A phenylalanine sits on a strand of this binding site, just ahead of a short loop of aspartate and glycines. It belongs to our target, a bacterial spore germination immunoglobulin-like domain-containing protein from Mesorhizobium. The binder is an antibody Fv. All structures and binding effects here are computed, and none has been tested experimentally.

Target sequence: MEVTVRGTLPVGDTTENVTYFILDTAKRAIVGQVILPKAVPRSLAVSLTVKVPSTAGSLAIGTFDDGGNFQVASFLRVEIPAVDPSADRSDGAVGPSGR

Starting binder: VH: QVQLVQSGAEVKKPGSSVKVSCKASGYKFTANAMHWVRQAPGQGLEWMGEIIIGWDYTDYNQRFKGRVTITADESTSTAYMELSSLRSEDTAVYYCARSPLSHAHILDIWGQGTLVTVSS VL: DIVMTQTPLSLSVTPGQPASISCRSSQSLVLYGDNLFLHWYLQKPGQSPQLLIYQLSKRASGVPDRFSGSGSGTDFTLKISRVEAEDVGVYYCMQVRQSPRTFGQGTKLEIK

Predicted complex (target, then binder):
């Protein structure tokens, strides 16, 4: 089950956290991570492909503080496919992951 | 004292599996990720993968896909790396290393290493 | 995968002299002028690796100020202003910009 998610990151003035994590809030599970610029503009649009359960809840993107608590930067909008993820999806793959 | 203590050396036959343990102490286990890095004799370091403790997330180096499984047990503060279908080129010292989630992928504390020898 | 290439692979230094180790990445590690995705480790003889420099230029706890890191784009340098006997070992750069995380081949530093 791969879906495209979109969102907007707020301006952050953090000098050290350059890795963002994607959290399925319902399951309290990390479904992905992405490295973004430290000096993020006020309105940085992100578009990512993540592997989620077919019943995934709200997705958030954020960072962890020193205590290990997740700090939400934004919630992500899911661009859900019209059909089962195993169905025919030949109309252009977006593969954001760096492999 | 912050430390990672690994299980002892192992000798394995080709085709078998090995599971190396890494017990953490002196820090909040769930505020961190655990990474696994190996070093073949006389060679450099190779990143195998990571687990984010308490968040059901693993990321594996694709060259090990299907053979490596990284797990953790929060109740014992212990991480595990299991490598299956062993080959002679898997002979290496296997290290665990922690990374704070707030400073991802900075490996600030390392275990003492576990030698795994794969020989027929 | 991002390939990290270190030069030299080995160097021999007279105590008190400077040393310089180069690390080159197969693709840029810089975002908006920052090189926060490169770290350096030192593996002393018979020991586990230890964090030396993180996020390009920040010294880990207990690392003396004779160690410094710099660089940009694809070219990175670790410098030791005055080499001491305790600096012997193998130095590795590591990129963490993308998975898989990758190390350079290592640079062995010896005392002459």
């Amino acid at each position: 089950m791969e879906v495209t998610v979109r969102g907007t990151l707020p301006v952050g003035d953090t000098t050290e956290n350059v890795t963002y994590f994607i959290l399925d809030t319902a399951k309290r599970a990390i479904v992905g991570q992405v490295i973004l610029p430290k000096a993020v503009p006020r309105s940085l649009a992100v578009s990512l492909t993540v592997k989620v359960p077919s019943t995934a809840g709200s997705l958030a993107i954020g960072t962890f503080d020193d205590g290990g608590n997740f700090q939400v930067a934004s919630f992500l909008r899911v661009e859900i496919p019209a059909v089962d993820p195993s169905a025919d999806r030949s109309d252009g793959a977006v593969g954001p992951s760096g492999r | 004292q912050v430390q990672l203590v690994q299980s002892g050396a192992e000798v394995k036959k080709p085709g078998s599996s090995v599971k190396v343990s890494c017990k953490a102490s002196g820090y909040k286990f769930t505020a961190n990720a655990m990474h696994w890095v190996r070093q073949a004799p006389g060679q450099g370091l190779e990143w195998m993968g990571e687990i984010i403790i308490g968040w059901d997330y693993t990321d594996y180096n694709q060259r090990f896909k299907g053979r490596v499984t990284i797990t953790a047990d929060e109740s014992t503060s212990t991480a595990y790396m299991e490598l299956s279908s062993l080959r002679s080129e898997d002979t290496a010292v296997y290290y665990c290393a922690r990374s704070p989630l707030s400073h991802a992928h900075i490996l600030d504390i390392w275990g003492q290493g576990t030698l795994v020898t794969v020989s027929s | 995968d991002i390939v990290m290439t270190q030069t030299p692979l080995s160097l021999s230094v007279t105590p008190g002299q400077p040393a310089s180790i180069s690390c080159r990445s197969s693709q840029s590690l810089v975002l908006y002028g920052d090189n926060l995705f490169l770290h350096w480790y030192l593996q002393k003889p018979g020991q586990s690796p230890q964090l030396l420099i993180y996020q390009l230029s920040k010294r880990a706890s207990g690392v003396p100020d004779r160690f410094s890191g710099s660089g940009s784009g694809t070219d990175f340098t670790l410098k030791i202003s005055r080499v001491e006997a305790e600096d012997v070992g193998v130095y590795y750069c590591m990129q963490v910009r993308q998975s898989p995380r990758t190390f350079g081949q290592g640079t062995k530093l010896e005392i002459k």

Numbering is sequential along each chain, with no antibody scheme applied. Binder residues carry HC or LC for the heavy or light chain; unprefixed residues, such as that phenylalanine, F64, are the target's. Each candidate is built on, and compared with, the best design so far.

## Candidate 1: HC 52 and 101

If we change I to L at position 52 and L to K at position 101 of the HC, do we lose affinity?

Result: No, predicted affinity rises greatly, and both mutations carry forward. In CDR-H2, HC L52 keeps the isoleucine's contacts with F21 and I30 and also reaches F64. In CDR-H3, HC K101 rests against F64 as the leucine does, while LC Y32 picks up L48. A better fit to the hydrophobic patch may explain the gain, but neither mutation is tested alone.

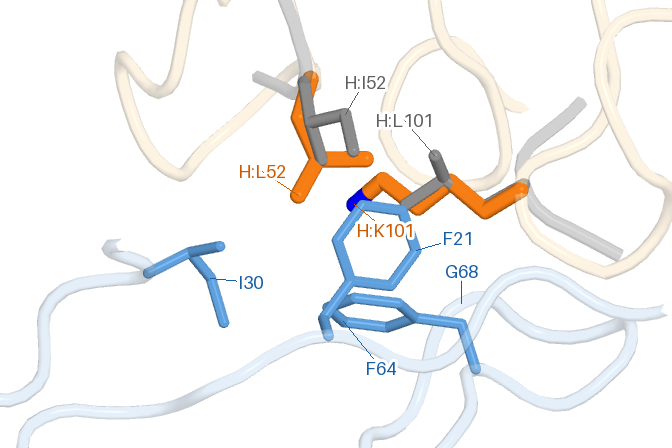
HC I to L at position 52 and L to K at position 101, with old side chains gray, new ones orange, and target F21, I30, F64 and G68 blue. These views use one predicted model apiece and draw its polar contacts as dashes; the text goes by what most predictions agree on, which may be fewer bonds.

## Candidate 2: LC 55

Would Q to K at position 55 of the LC hurt the binder's grip?

Result: Yes, it is predicted to weaken binding, so glutamine stays. This CDR-L2 glutamine only grazes E16 and N17, whereas lysine forms a salt bridge with E16. However, packing is lost between HC K28 and G67, LC Y32 and L48, and LC D34 and P37, which may outweigh the new charge pair.

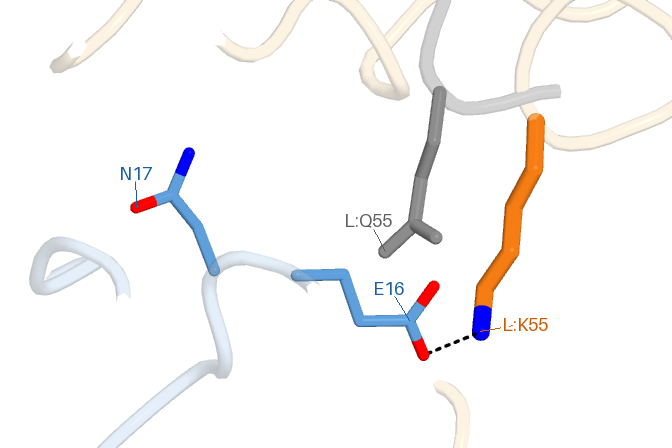
LC Q to K at position 55, with target E16 and N17.

## Candidate 3: LC 99

Does the variant with S to Y at position 99 of the LC hold the target more tightly?

Result: Seemingly not; its modeled grip loosens. The CDR-L3 serine has no lasting contact, while tyrosine hydrogen-bonds to Q33 and touches D91. Contacts with Q33 and I35 appear elsewhere, but others with R28, L48 and T15 disappear. The bulky ring may shift the interface as it makes room.

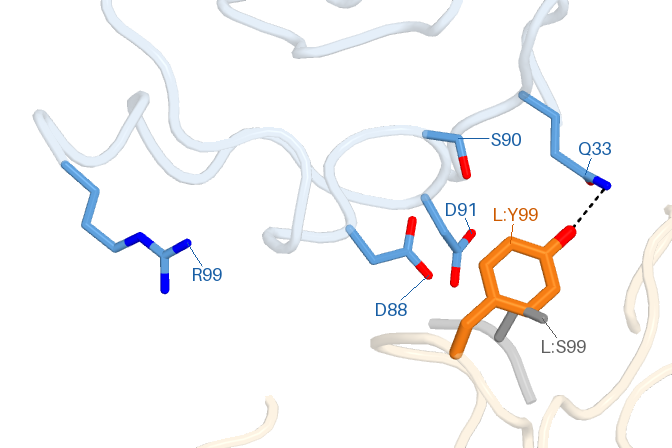
LC S to Y at position 99, with target Q33, D88, S90 and D91.

## Candidate 4: HC 57

If we change Y to A at position 57 of the HC, do we lose affinity?

Result: Yes, predicted affinity falls. The CDR-H2 tyrosine lies along I30, V31 and G32. Alanine meets R28 and A29 instead, and HC W55 loses I30, suggesting that the broad ring helps seat this loop on the strand.

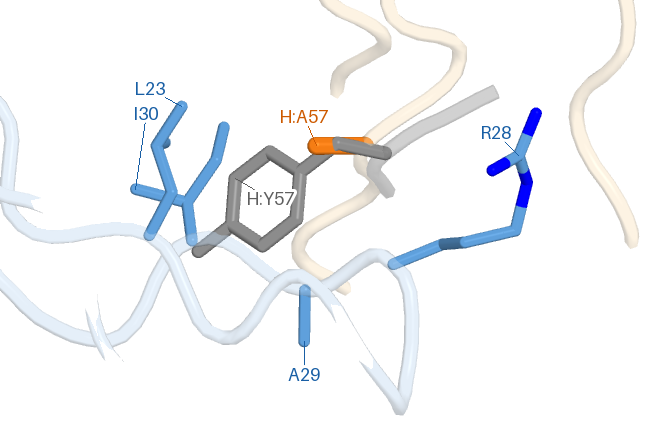
HC Y to A at position 57, with the old binder overlaid on the new pose beside target L23, R28, A29 and I30.

## Candidate 5: HC 52 and 102, LC 36

Would L to A at position 52 and S to N at position 102 of the HC, plus L to F at position 36 of the LC, hurt the grip?

Result: Yes, weaker binding is expected. HC A52 keeps F21 but gives up I30 and F64. HC N102 makes a backbone hydrogen bond with T19, where serine only brushes the target. In CDR-L1, LC F36 lies against T15 and N17, without the leucine's E16 contact or backbone bond to N17. Lost hydrophobic packing is a plausible cause, though the mutations cannot be separated.

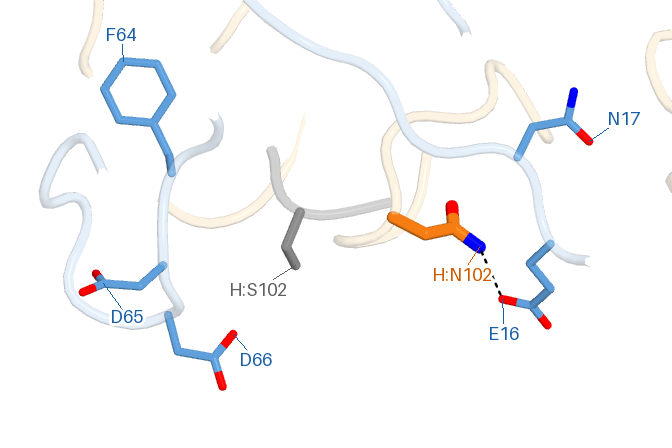
HC S to N at position 102, with target E16, N17, F64, D65 and D66.

## Candidate 6: HC 100

Does the variant with P to K at position 100 of the HC hold on more tightly?

Result: Seemingly yes, by a large predicted margin, and the mutation carries forward. Neither residue makes steady contact from this CDR-H3 position. Elsewhere, HC E50 and HC Y57 gain hydrogen bonds to Q33, and HC S102 pairs backbone to backbone with T19. Proline restricts backbone shape, so removing it may let the loop settle against the strand.

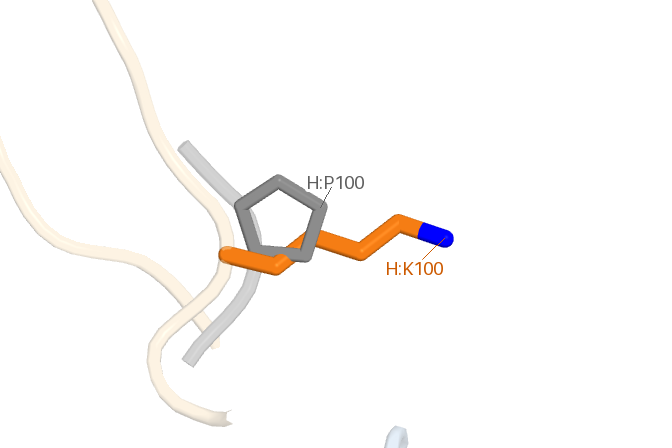
HC P to K at position 100, with no target residue close enough to show.

## Candidate 7: HC 102

If we change S to T at position 102 of the HC, do we lose affinity?

Result: No, predicted affinity is about the same, and serine stays. Threonine preserves the backbone pairing with T19 and adds a hydrogen bond to the F64 backbone, with no evident benefit. Either small hydroxyl side chain seems to fit.

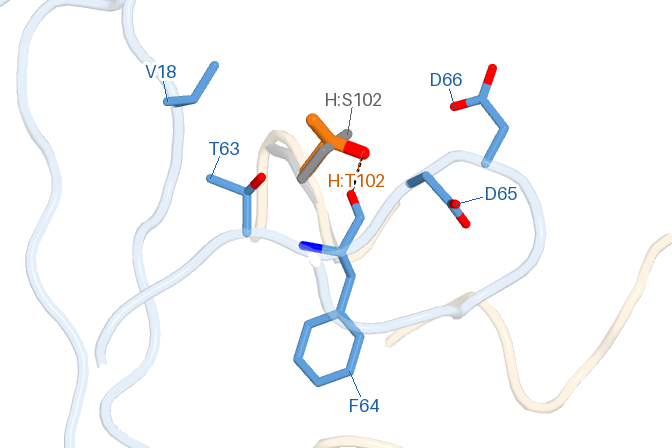
HC S to T at position 102, with target V18, T63, F64, D65 and D66.

## Candidate 8: HC 52

Would L to K at position 52 of the HC hurt the grip?

Result: Yes, predicted binding is far weaker. Leucine nestles among F21, I30 and F64, but the lysine variant cannot be placed reliably, so its contacts are unknown. Burying a charge in that nonpolar patch is probably costly.

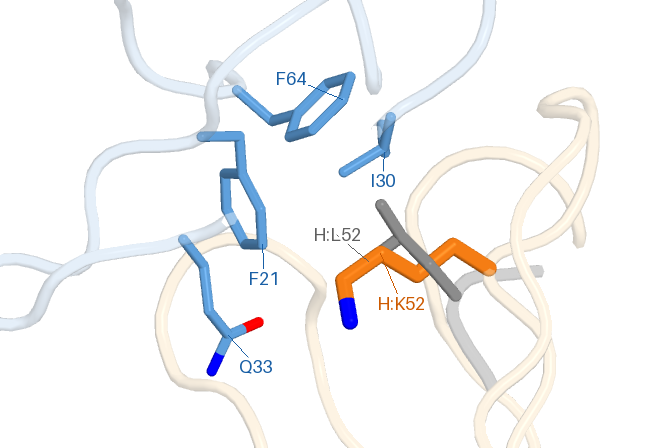
HC L to K at position 52, with target F21, I30, Q33 and F64.

## Candidate 9: HC 52 and 102, LC 32

Does the binder hold more tightly with L to A at position 52 and S to N at position 102 of the HC, plus Y to F at position 32 of the LC?

Result: Seemingly not; its modeled grip loosens sharply. HC A52 again loses I30 and F64, although HC N102 keeps the T19 pairing and adds contacts with T63 and F64. In CDR-L1, LC F32 retains target L36, L44 and V46 and adds L48, but loses the tyrosine's hydrogen bond to the S47 backbone. HC W55 also leaves R28 and A29. Any of these losses could contribute.

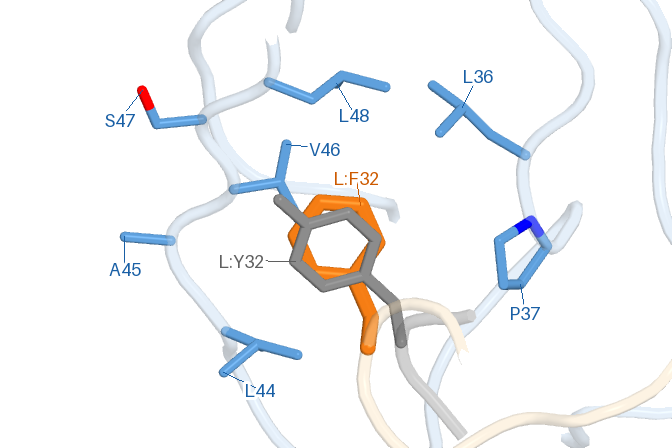
LC Y to F at position 32, with target L36, L44, V46, S47 and L48.

## Candidate 10: HC 30

If we change T to F at position 30 of the HC, do we lose affinity?

Result: No, computed affinity is roughly kept, and threonine stays. In CDR-H1, the ring turns a glancing contact with G68 into closer packing, while HC K28 loses its hydrogen bond to the G67 backbone. The effects may cancel.

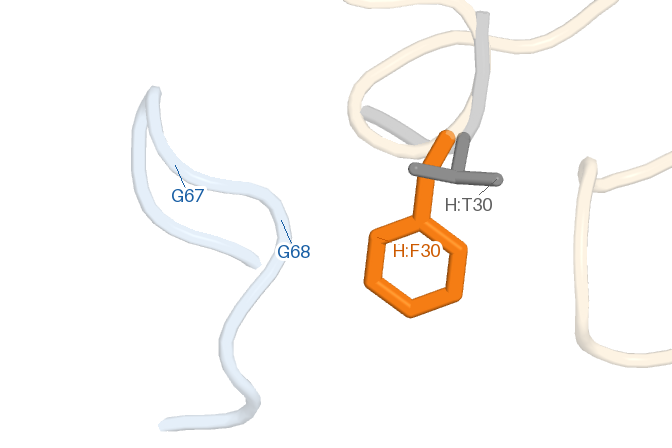
HC T to F at position 30, with target G67 and G68.

## Candidate 11: HC 101 and 103

Would K to H at position 101 and H to Y at position 103 of the HC hurt the grip?

Result: Yes, binding is predicted to weaken greatly. Beforehand, HC K101 leans on F64, and HC H103 hydrogen-bonds to E16 and the N17 backbone. The new complex is too uncertain for contacts to explain the drop.

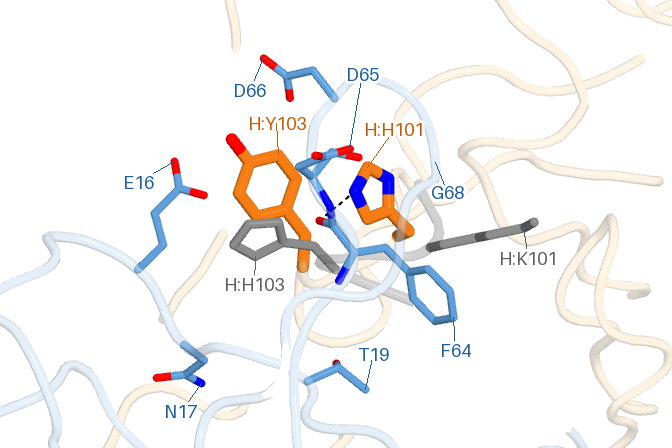
HC K to H at position 101 and H to Y at position 103, with target E16, N17, T19, F64 and D66.

## Candidate 12: HC 57

Does the variant with Y to R at position 57 of the HC hold on more tightly?

Result: Seemingly not; its predicted grip is much looser. Arginine still reaches I30 and G32, but loses V31 and the hydrogen bond to Q33. Like alanine, a long charged side chain appears to be a poor substitute for the flat, hydroxyl-bearing ring.

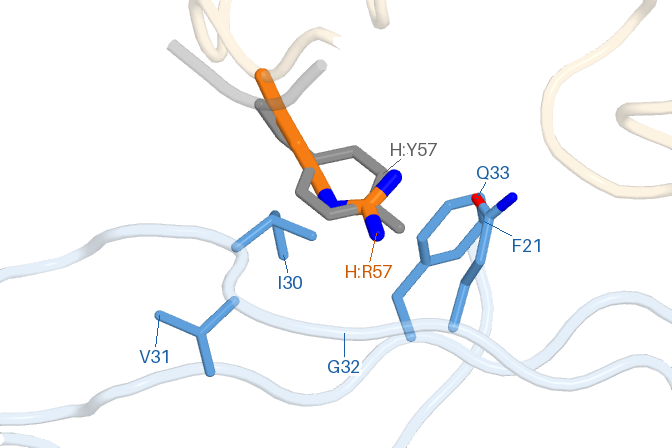
HC Y to R at position 57, with target F21, I30, V31, G32 and Q33.

## Candidate 13: HC 28, 57 and 102

If we change K to T at position 28, Y to G at position 57 and S to I at position 102 of the HC, do we lose affinity?

Result: Yes, predicted affinity falls steeply. The original residues hydrogen-bond to G67, Q33 and T19, respectively, and the variant has no trustworthy bound arrangement. Earlier candidates make the missing tyrosine a suspect, but the other mutations may share the blame.

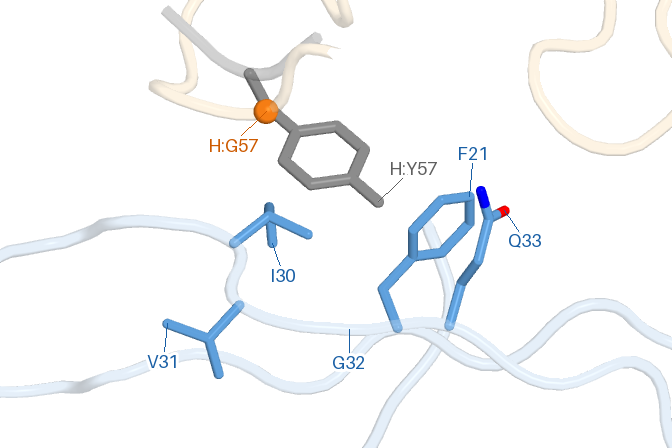
HC Y to G at position 57, with target F21, I30, V31, G32 and Q33.

## Candidate 14: HC 55 and 59, LC 36

Would W to L at position 55 and D to N at position 59 of the HC, plus L to I at position 36 of the LC, hurt the grip?

Result: Yes, far weaker binding is expected. In CDR-H2, HC W55 spans L23, R28, A29, I30 and F64, whereas leucine reaches only F64. HC N59 skims Q33 just as aspartate does. LC I36 loses T15, E16 and the backbone bond to N17. Removing the large indole surface probably matters, though it is not tested alone.

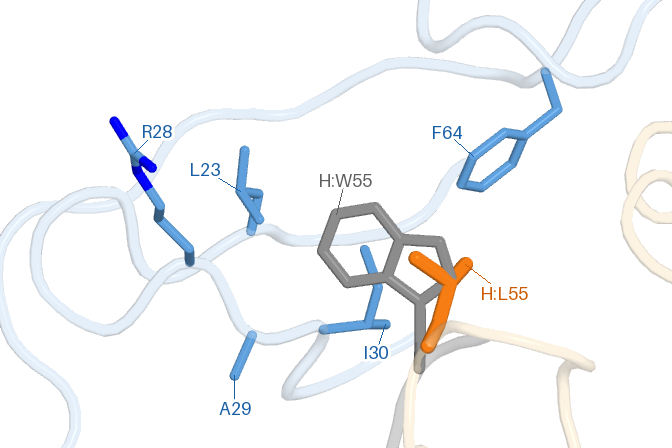
HC W to L at position 55, with target L23, R28, A29, I30 and F64.

## Candidate 15: HC 103

Does the variant with H to R at position 103 of the HC hold on more tightly?

Result: Seemingly not; its modeled grip stays similar, and histidine remains. Arginine trades hydrogen bonds to E16 and the N17 backbone for a salt bridge with E16. LC K58 also pairs with E16, and HC A104 shifts its packing from T19 to I35. The glutamate seems to accept either kind of partner.

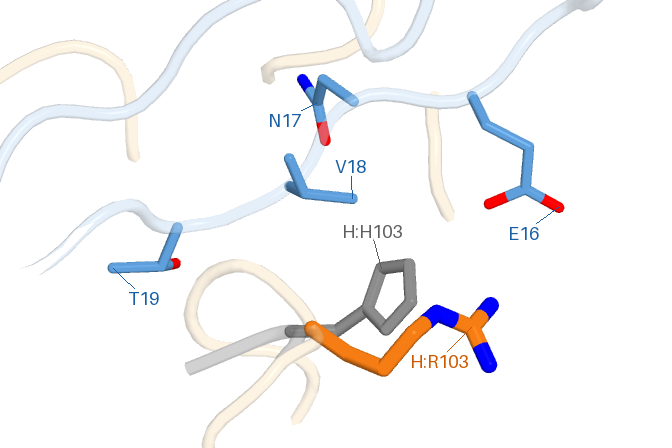
HC H to R at position 103, with target E16, N17, V18 and T19.

## Candidate 16: HC 31, 102 and 104

If we change A to S at position 31, S to E at position 102 and A to Q at position 104 of the HC, do we lose affinity?

Result: Yes, computed affinity drops sharply. In CDR-H1, HC S31 loses the alanine's faint contact with the D66 to G68 loop. HC E102 sits near D66, and HC Q104 touches F21 as well as T19, but both lose their backbone bonds to T19. Repulsion between the two acids is a likely contributor.

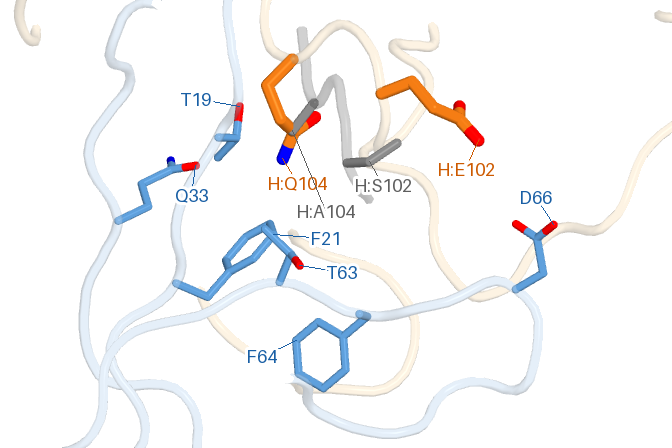
HC S to E at position 102 and A to Q at position 104, with target T19, F21, Q33, F64 and D66.

## Candidate 17: HC 104, LC 37 and 97

Would A to N at position 104 of the HC, plus F to Y at position 37 and R to L at position 97 of the LC, hurt the grip?

Result: No, predicted binding improves, and all three carry forward. HC N104 keeps the alanine's T19 contacts and adds a hydrogen bond to Q33. In CDR-L1, LC Y37 still rests on I35 and now bonds to its backbone. Neither residue at LC position 97, in CDR-L3, has a lasting contact. The added polar groups may repay the loss of the HC H103 bond to N17, but no single mutation can take the credit.

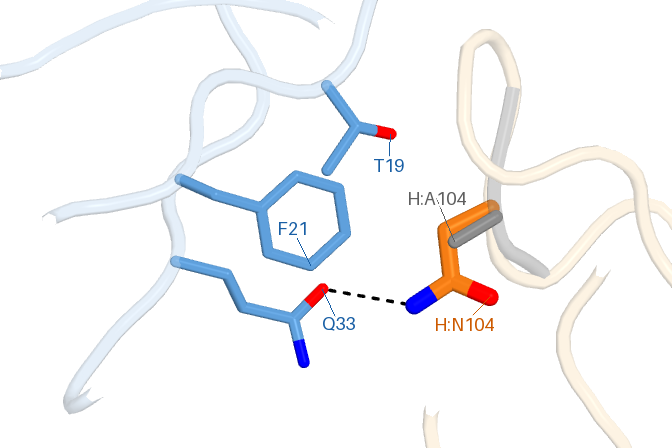
HC A to N at position 104, with target T19, F21 and Q33.

## Candidate 18: HC 101, LC 31 and 37

Does the binder hold more tightly with K to N at position 101 of the HC, plus L to I at position 31 and Y to R at position 37 of the LC?

Result: Seemingly not; its predicted grip loosens greatly. HC N101 still touches F64. LC I31 loses the leucine's light contacts around I35, and LC R37 keeps the bond to the I35 backbone without the ring's packing. HC W55 also loses A29, and LC Q55 loses a hydrogen bond to N17. Thinner packing around I35 may be part of the cause.

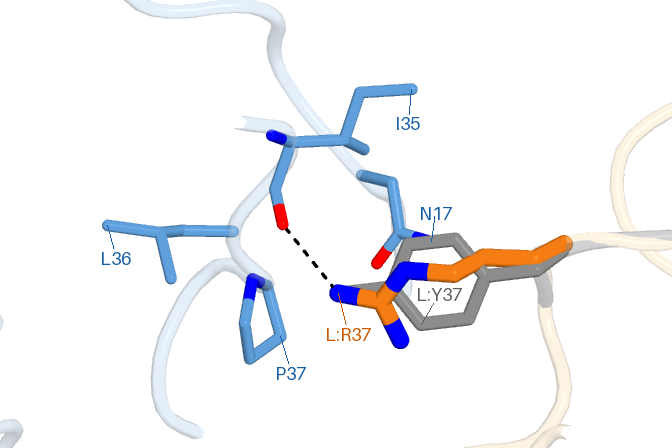
LC Y to R at position 37, with target N17, I35, L36 and P37.

## What the target wants

Candidate 17 is the best overall, with a confidently modeled interface and far better predicted binding than the start.

Its sequence: VH: QVQLVQSGAEVKKPGSSVKVSCKASGYKFTANAMHWVRQAPGQGLEWMGEILIGWDYTDYNQRFKGRVTITADESTSTAYMELSSLRSEDTAVYYCARSKKSHNHILDIWGQGTLVTVSS VL: DIVMTQTPLSLSVTPGQPASISCRSSQSLVLYGDNLYLHWYLQKPGQSPQLLIYQLSKRASGVPDRFSGSGSGTDFTLKISRVEAEDVGVYYCMQVLQSPRTFGQGTKLEIK

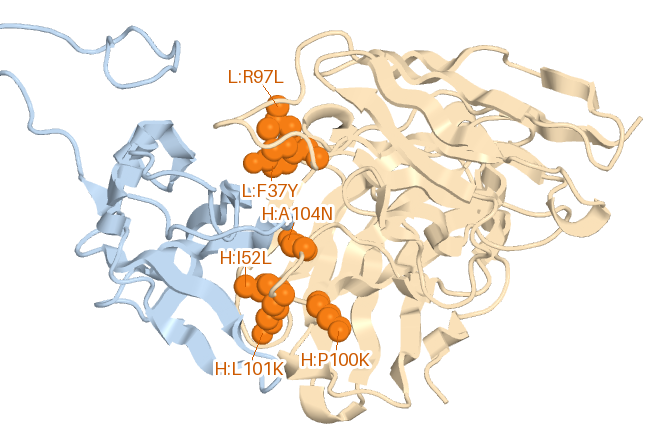
The whole final complex, with the target pale blue, the binder pale orange, and side chains that differ from the start as orange spheres.

The predictions favor hydrophobic coverage of F21, I30 and F64 by CDR-H2, with HC L52 in the patch and HC Y57 along the strand from I30 to Q33. The broad ring of HC W55 also looks important, although it is changed only alongside other residues.

In CDR-H3, they favor lysine over proline at HC position 100, apparently for an indirect reason, and the best design keeps HC K101 against F64. Serine or threonine suits HC position 102, whose backbone pairs with T19, and histidine or arginine suits HC position 103, facing E16. Combined mutations also support HC N104 beside Q33, and LC Y32 and LC Y37, which cover nonpolar side chains while bonding to the target backbone.

The models argue against lysine at HC position 52 and against removing the ring at HC position 57. Less directly, they disfavor shrinking HC L52 or placing an acid near D66. A new salt bridge or hydrogen bond does not by itself improve predicted binding, so weigh it against what the rest of the interface gives up.